# Substitutions in a minibinder against a pyridoxamine 5'-phosphate oxidase family protein

The target was a pyridoxamine 5'-phosphate oxidase family protein from Burkholderiaceae.

Target sequence: MPILTAEMLDIIQRTILSFVATINKDGSPNLSPKASLIAHNDALFFADIASPQTIKNILRNPEISINVVDVFSRRGYRFNGRATVLPVGDVDRDFVAEWVWRTNGRDYPVDHVVRIDVREALPLLSPAYRFGAGVSEKGLRETYMAKYGVEKQNQSALE

Starting minibinder: SKFEELLKLVLELIEEQALALAEYAGKKTGSKDPKDRKFSIEFDEETWEAAERTAKKMLEEGYFS

Here is the predicted structure of the unmutated complex.
């Protein structure tokens, strides 16, 4: 039974930055941002470029949590599950590595590829969607882009 | 440059997420002691690469600061 819905796939593709949380030896969380999260065969994958603590943590305790959040529209998902560091020669490892190289160039370092078998996917939504009058995704996006001092070029700028 | 401005923004967003994680960890323990809000971040090469790729994609999509 698939866990990843079309909406989840859409936000993963649109939201480049994801946040991978793993469990340190002392039980504290370790955060590793990723720009390589993809969905394939109802699982999630990311490439490890230089996150040795993340890899050590996964090998010790495979529990993993991944936030994918559009920081402007204040919505996304948290994916909880189990992580597996894929061995060299794994067909899914080769698929993800090839995708990374095609997207970023053949010289892009890929030390490991991690598969996440998702146990649950939880919506992450700003309380504004429940308690704000007339709140829309577009409206929150405009609000938070202004807060962060970011603009986007529009069609009139292309003339 | 526009890229450098977006890169700075992305690094700030990453720091905000790290602070949010520290606050969540503190709430989970019920402690108000800052020492109980330990966390770590994969900061060196991995964070830099993630920020660069994110800023590059934002620039390609027409964002600017």
């Amino acid at each position: 039974m698939p866990i990843l819905t079309a909406e989840m796939l859409d936000i993963i593709q649109r939201t480049i930055l994801s946040f991978v949380a793993t469990i340190n030896k002392d039980g504290s969380p370790n955060l590793s941002p990723k720009a390589s999260l993809i969905a394939h065969n109802d699982a999630l994958f990311f490439a490890d470029i230089a996150s040795p603590q993340t890899i050590k943590n996964i090998l010790r305790n495979p529990e993993i949590s991944i936030n994918v959040v559009d920081v402007f529209s204040r919505r996304g998902y948290r994916f909880n599950g189990r992580a597996t560091v894929l061995p060299v020669g794994d067909v899914d490892r080769d698929f993800v590595a090839e995708w990374v190289w095609r997207t970023n160039g053949r010289d892009y370092p890929v030390d490991h590829v991690v598969r996440i078998d998702v146990r649950e996917a939880l919506p992450l939504l700003s309380p504004a969607y429940r308690f704000g009058a007339g709140v829309s995704e577009k409206g929150l996006r405009e609000t938070y882009m202004a807060k962060y001092g970011v603009e986007k070029q529009n069609q009139s700028a292309l003339e | 440059s526009k890229f450098e401005e977006l890169l700075k923004l992305v690094l700030e967003l990453i720091e905000e997420q790290a602070l949010a994680l520290a606050e969540y960890a503190g709430k989970k323990t019920g402690s108000k002691d800052p020492k109980d809000r330990k966390f770590s971040i994969e900061f060196d090469e991995e964070t830099w690469e993630a920020a660069e790729r994110t800023a590059k994609k934002m620039l390609e999509e027409g964002y600017f600061s």

All structures were computer models, and all binding effects were predicted from them rather than measured.

## 1. E16→L + L21→G + S40→Y + E42→F

Modelling suggested that E16→L + L21→G + S40→Y + E42→F severely hindered recognition of the target. In the parent, the binder's strand paired with the target backbone, with S40 hydrogen-bonded to target N24 and N30, and E42 to target N30 and T54. On the first helix, E16 bonded to target Y148 and L21 rested on target L31. The variant could not be placed reliably, perhaps because aromatic rings fitted the strand's polar sites poorly.

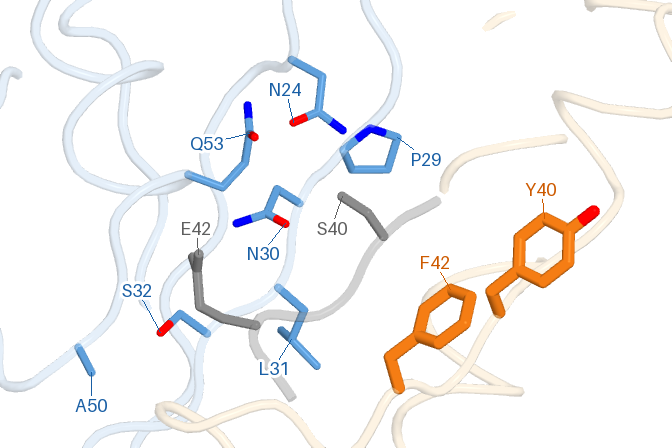
E42→F and S40→Y near target N24, N30 and L31, overlaid on the parent's pose, with old side chains gray, new ones orange and target residues blue. These views use one predicted model apiece and draw its polar contacts as dashes; the text counts only contacts that most of the models share.

## 2. L13→F

With L13→F, the binder was predicted to outperform the parent. The leucine, on the first helix, had touched target V71 and Y148. Phenylalanine kept the former and reached target L17, F19, V69 and R74, suggesting that a broad ring filled this largely hydrophobic patch better. The variant became the parent.

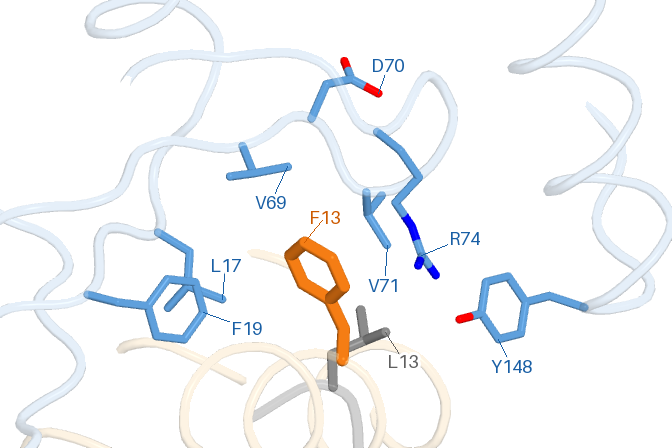
L13→F among target L17, F19, V69, V71, R74 and Y148.

## 3. K28→R

The complex with the K28→R variant was predicted to be about as tight as the parent's. Both side chains held a positive charge on the first helix near target R119, so any repulsion presumably remained. Lysine was retained.

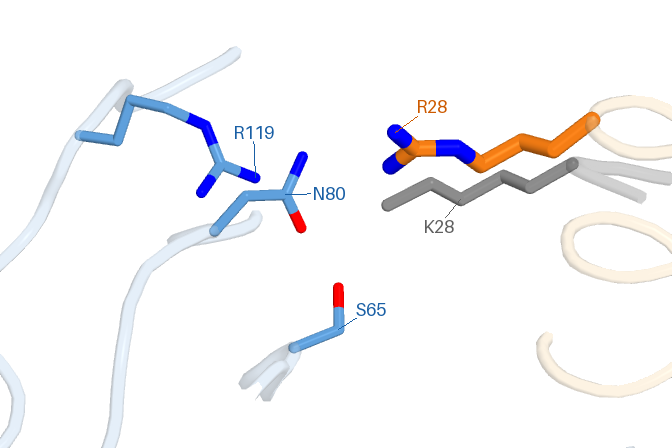
K28→R beside target S65, N80 and R119.

## 4. G62→D

Against the target, the G62→D form was computed to perform worse than the parent. G62, in the binder's C-terminal tail, had made a backbone hydrogen bond with target Q153. Aspartate only grazed target N154, and the binder shifted. Glycine's conformational freedom may have allowed the pairing, and it was kept.

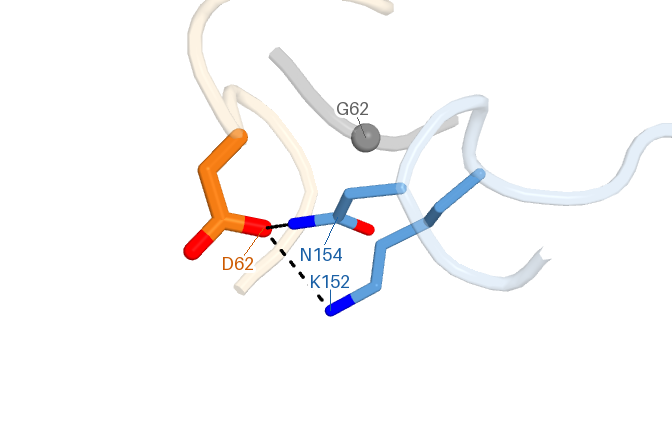
G62→D near target K152 and N154, with the parent overlaid on the new pose.

## 5. F39→I

After F39→I, the binder was expected to bind much as before. In the loop preceding the strand, isoleucine kept the contact with target P29 but lost that with target L31. The ring therefore seemed dispensable, although the parent stood.

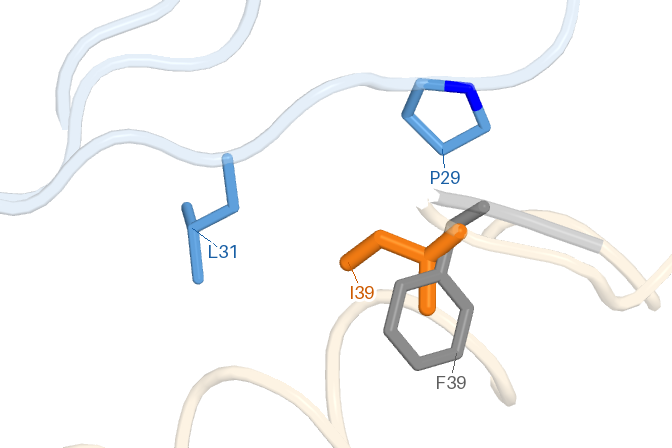
F39→I beside target P29 and L31.

## 6. A25→M

The model indicated that A25→M enhanced recognition of the target. Alanine, late in the first helix, had reached only target P29, whereas methionine also met target A21. The longer, flexible side chain probably covered more nonpolar surface, and it was carried forward.

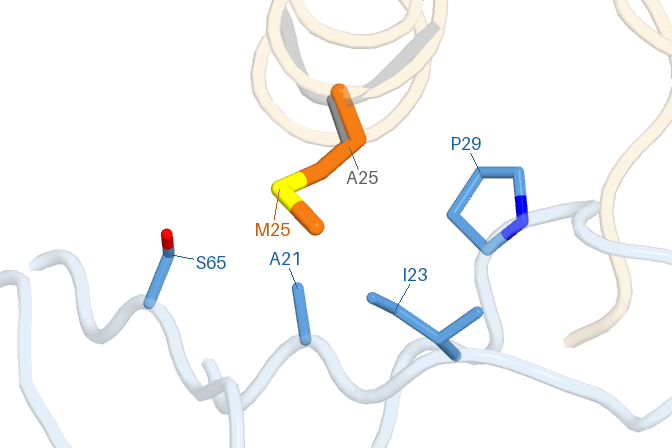
A25→M near target A21, I23 and P29.

## 7. F64→L

The F64→L binder performed like the parent in the predictions. In the tail, F64 had paired with the backbone of target E151 and lain against target E151, K152 and Q153, while leucine made no lasting contact. The contacts did not explain why this cost so little. The variant was set aside.

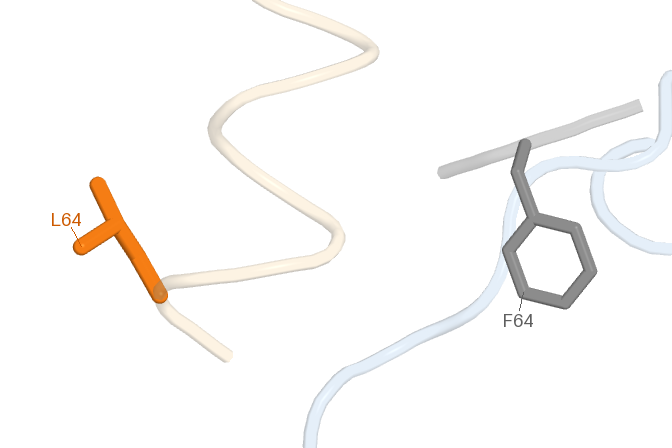
F64→L with the parent overlaid on the new pose and no target residue near enough to draw.

## 8. Q17→L + Y24→W + D44→F + G62→H

The Q17→L + Y24→W + D44→F + G62→H variant was predicted to form a far looser complex than the parent. On the first helix, L17 lost glutamine's contact with target F19, and W24 lacked tyrosine's hydrogen bond to target N80. F44 still touched target A50, while H62 traded the backbone bond to target Q153 for contact with target R14. The binder also moved, parting its F13 from target F19. Blame could not be apportioned, and none was kept.

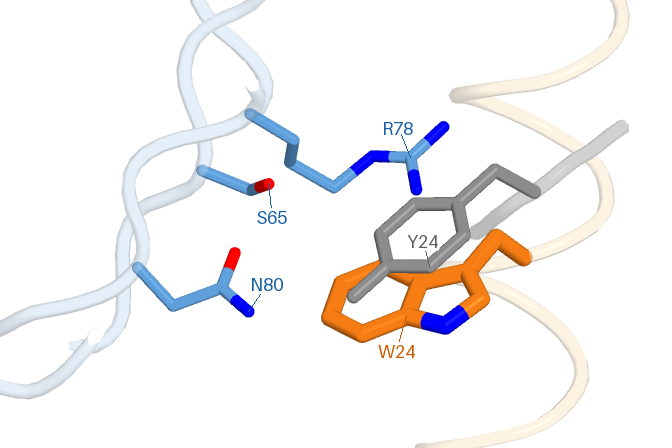
Y24→W beside target S65, R78 and N80.

## 9. L9→V + L21→P + F64→K + S65→A

The L9→V + L21→P + F64→K + S65→A form fared worse than the parent in the model. V9 still touched target Y148, but P21 lost leucine's contacts with target F19 and A21. In the tail, K64 and A65 gave up hydrogen bonds to the backbone of target E151 and G149. Proline, which disrupts helices, was a plausible but unproven cause, and the parent was retained.

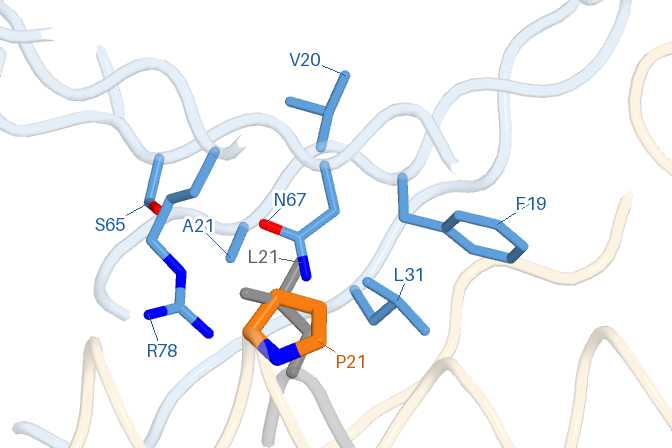
L21→P among target F19, A21, L31 and N67.

## 10. Y24→Q + S40→M + G62→D + Y63→D

After Y24→Q + S40→M + G62→D + Y63→D, much looser binding was predicted, and no dependable pose emerged. Methionine could not reproduce the hydroxyl bonds of S40, and the tyrosines had been well engaged, Y24 with target R78 and N80, and Y63 with target F72, R141, M145, V150 and K152. G62→D had already been unfavorable alone. The variant was discarded.

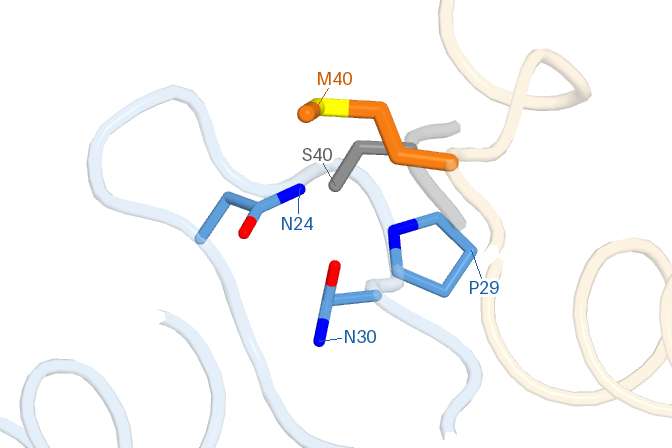
S40→M beside target N24, P29 and N30.

## 11. E42→V + R53→Y + K57→Q

Calculations suggested that E42→V + R53→Y + K57→Q hindered recognition of the target. V42 made no persistent contact, whereas glutamate had bonded to target N30, L31, Q53 and T54. On the second helix, Y53 and Q57 still touched target I16 but lost hydrogen bonds to the backbone of target A35 and R14. Losing the glutamate network seemed the likeliest cause, and the parent stood.

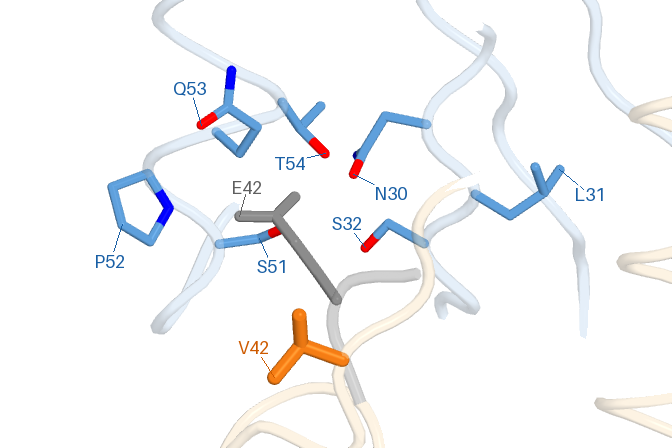
E42→V near target N30, L31, S51, Q53 and T54.

## 12. S31→R + S40→T + E49→D + K57→Q

With S31→R + S40→T + E49→D + K57→Q, the binder was computed to surpass the parent. R31 reached from a previously unengaged loop position to the backbone of target D26 and G27. T40 retained a hydroxyl and all of serine's hydrogen bonds. On the second helix, D49 and Q57 lost bonds to target Y108 and R14, respectively. No single substitution could be credited, and all were carried forward.

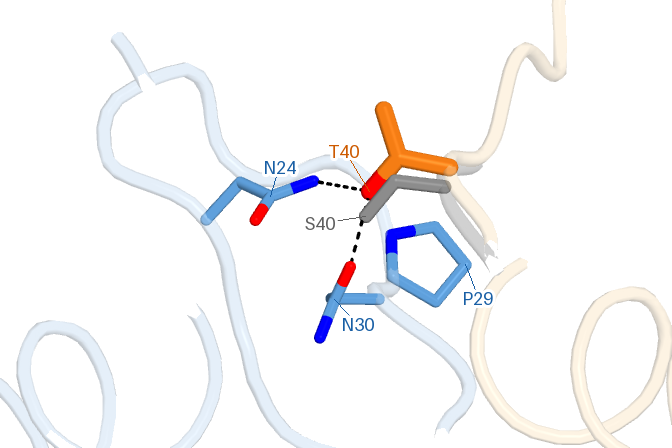
S40→T near target N24, P29 and N30, with the parent overlaid on the new pose.

## 13. Y24→R

The Y24→R variant was predicted to bind the target far less tightly than the parent. Tyrosine had lain against target R78 and hydrogen-bonded to target N80. Arginine instead brought a like charge next to target R78, and the binder's neighboring L21 and M25 lost contacts. Repulsion and the missing ring probably both contributed, so tyrosine stayed.

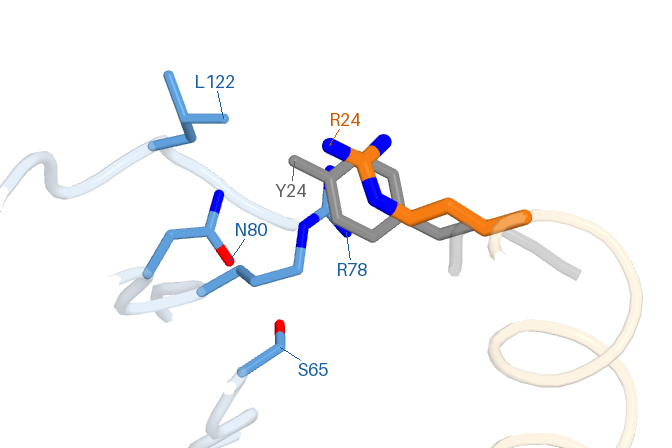
Y24→R beside target R78 and N80.

## 14. L9→F + L11→P + L21→Y + D44→Y

Against the target, the L9→F + L11→P + L21→Y + D44→Y form was expected to do far worse than the parent, and its position was unresolved. In this parent, L9 touched target Y129, L11 met target L140 and Y144, and D44 met target A50. Proline may have distorted the first helix, or tyrosine may have overfilled the site of L21 among target F19, A21, L31 and N67. The variant was dropped.

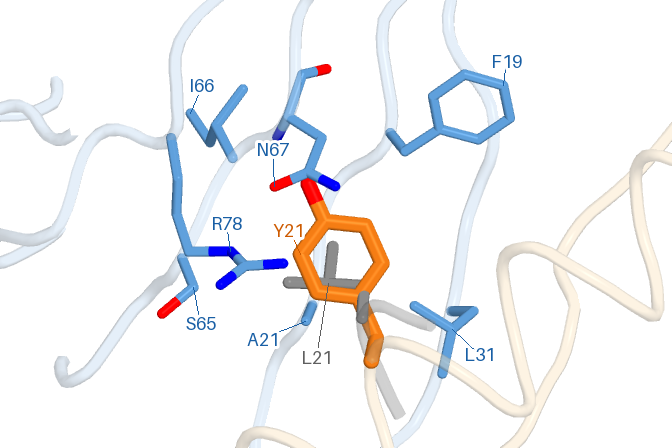
L21→Y among target F19, A21, L31 and N67, overlaid on the parent's pose.

## 15. T29→Q + I41→F + F64→L

After T29→Q + I41→F + F64→L, the binder was predicted to bind more tightly. Q29, on the first helix, reached target I23, where threonine had only brushed target G27. On the strand, F41 added target P33 to isoleucine's contacts with target L31 and Y148. Position 64 remained marginal, and F64→L alone had earlier been neutral, so the added packing at 29 or 41 was the likelier source. This variant became the parent.

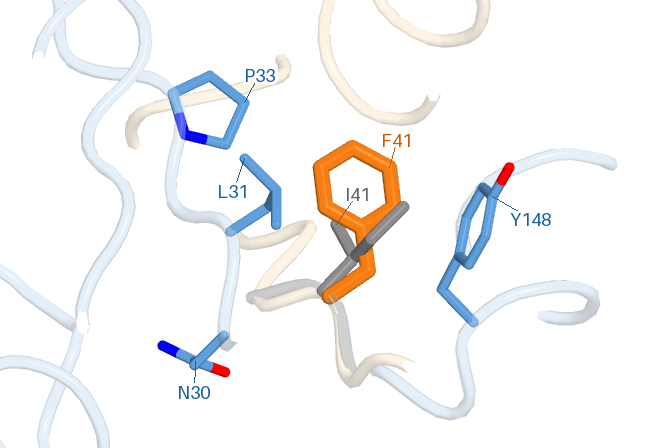
I41→F near target L31, P33 and Y148.

## 16. K8→Q + L11→I + D44→N

The model suggested that K8→Q + L11→I + D44→N left recognition essentially unchanged. The binder shifted, and positions 8 and 11 on the first helix lost contact with target V135, L140 and Y144. In the loop after the strand, N44 added a hydrogen bond to the backbone of target A50. Gains and losses may have cancelled, and the parent was kept.

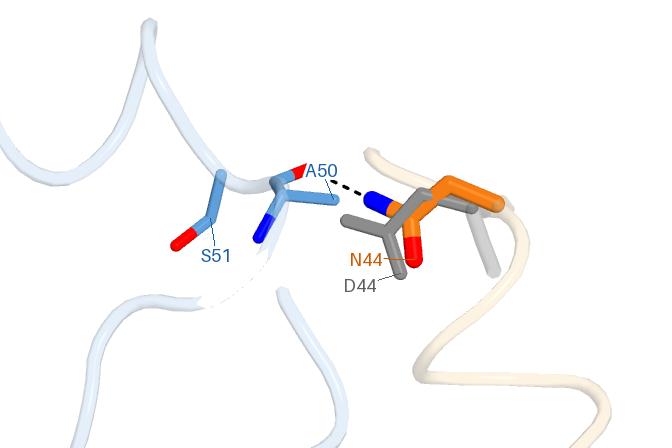
D44→N near target A50 and S51, with the parent overlaid on the new pose.

## 17. L9→V + E15→L + A50→G + T54→V

With L9→V + E15→L + A50→G + T54→V, the binder outperformed the parent in the predictions. The pose shifted, and V9 met target Y148 and V150 rather than Y129. L15 lost glutamate's salt bridge to target K147, but the binder's E16 formed one instead. On the second helix, G50 had little contact where alanine had rested on target L17 and A35, while V54 added target I16 to threonine's contact with target L17. The gain may have reflected reseating of the whole binder, and all four were retained.

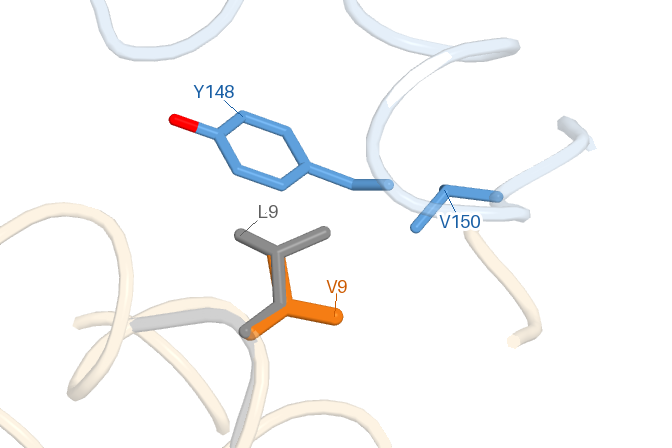
L9→V near target Y148 and V150, with the parent overlaid on the new pose.

## What the predictions favored

This last variant was the best overall, with a confidently modelled interface and far better predicted binding than the starting design.

Final minibinder: SKFEELLKVVLEFILEQALALAEYMGKKQGRKDPKDRKFTFEFDEETWDGAERVAKQMLEEGYLS

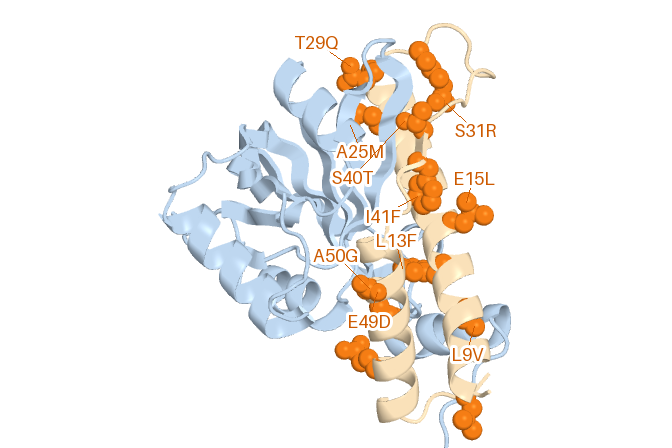
The final complex, with the target pale blue, the binder pale orange and side chains that differ from the start as orange spheres.

The predictions favored a binder strand paired with the backbone of target P29 and L31, with a small hydroxyl side chain at binder position 40 and glutamate at 42 to serve target N24, N30 and T54. Along the first helix, they favored phenylalanine at 13 against target F19, V69 and V71, leucine at 21, tyrosine at 24 against target R78 and N80, and methionine at 25 over target A21 and P29. Only the gains at 13 and 25 were isolated, while F41 and V54 added hydrophobic contact within successful combinations. In the tail, the preferred designs kept G62 and Y63, whereas binder positions 28, 39 and 64 tolerated conservative exchanges.

The clearest things to avoid were a positive charge at binder position 24 and aspartate at 62. On evidence from combined substitutions only, the predictions also disfavored proline in the first helix, replacement of the binder's L21, bulky side chains at 40 and nonpolar ones at 42.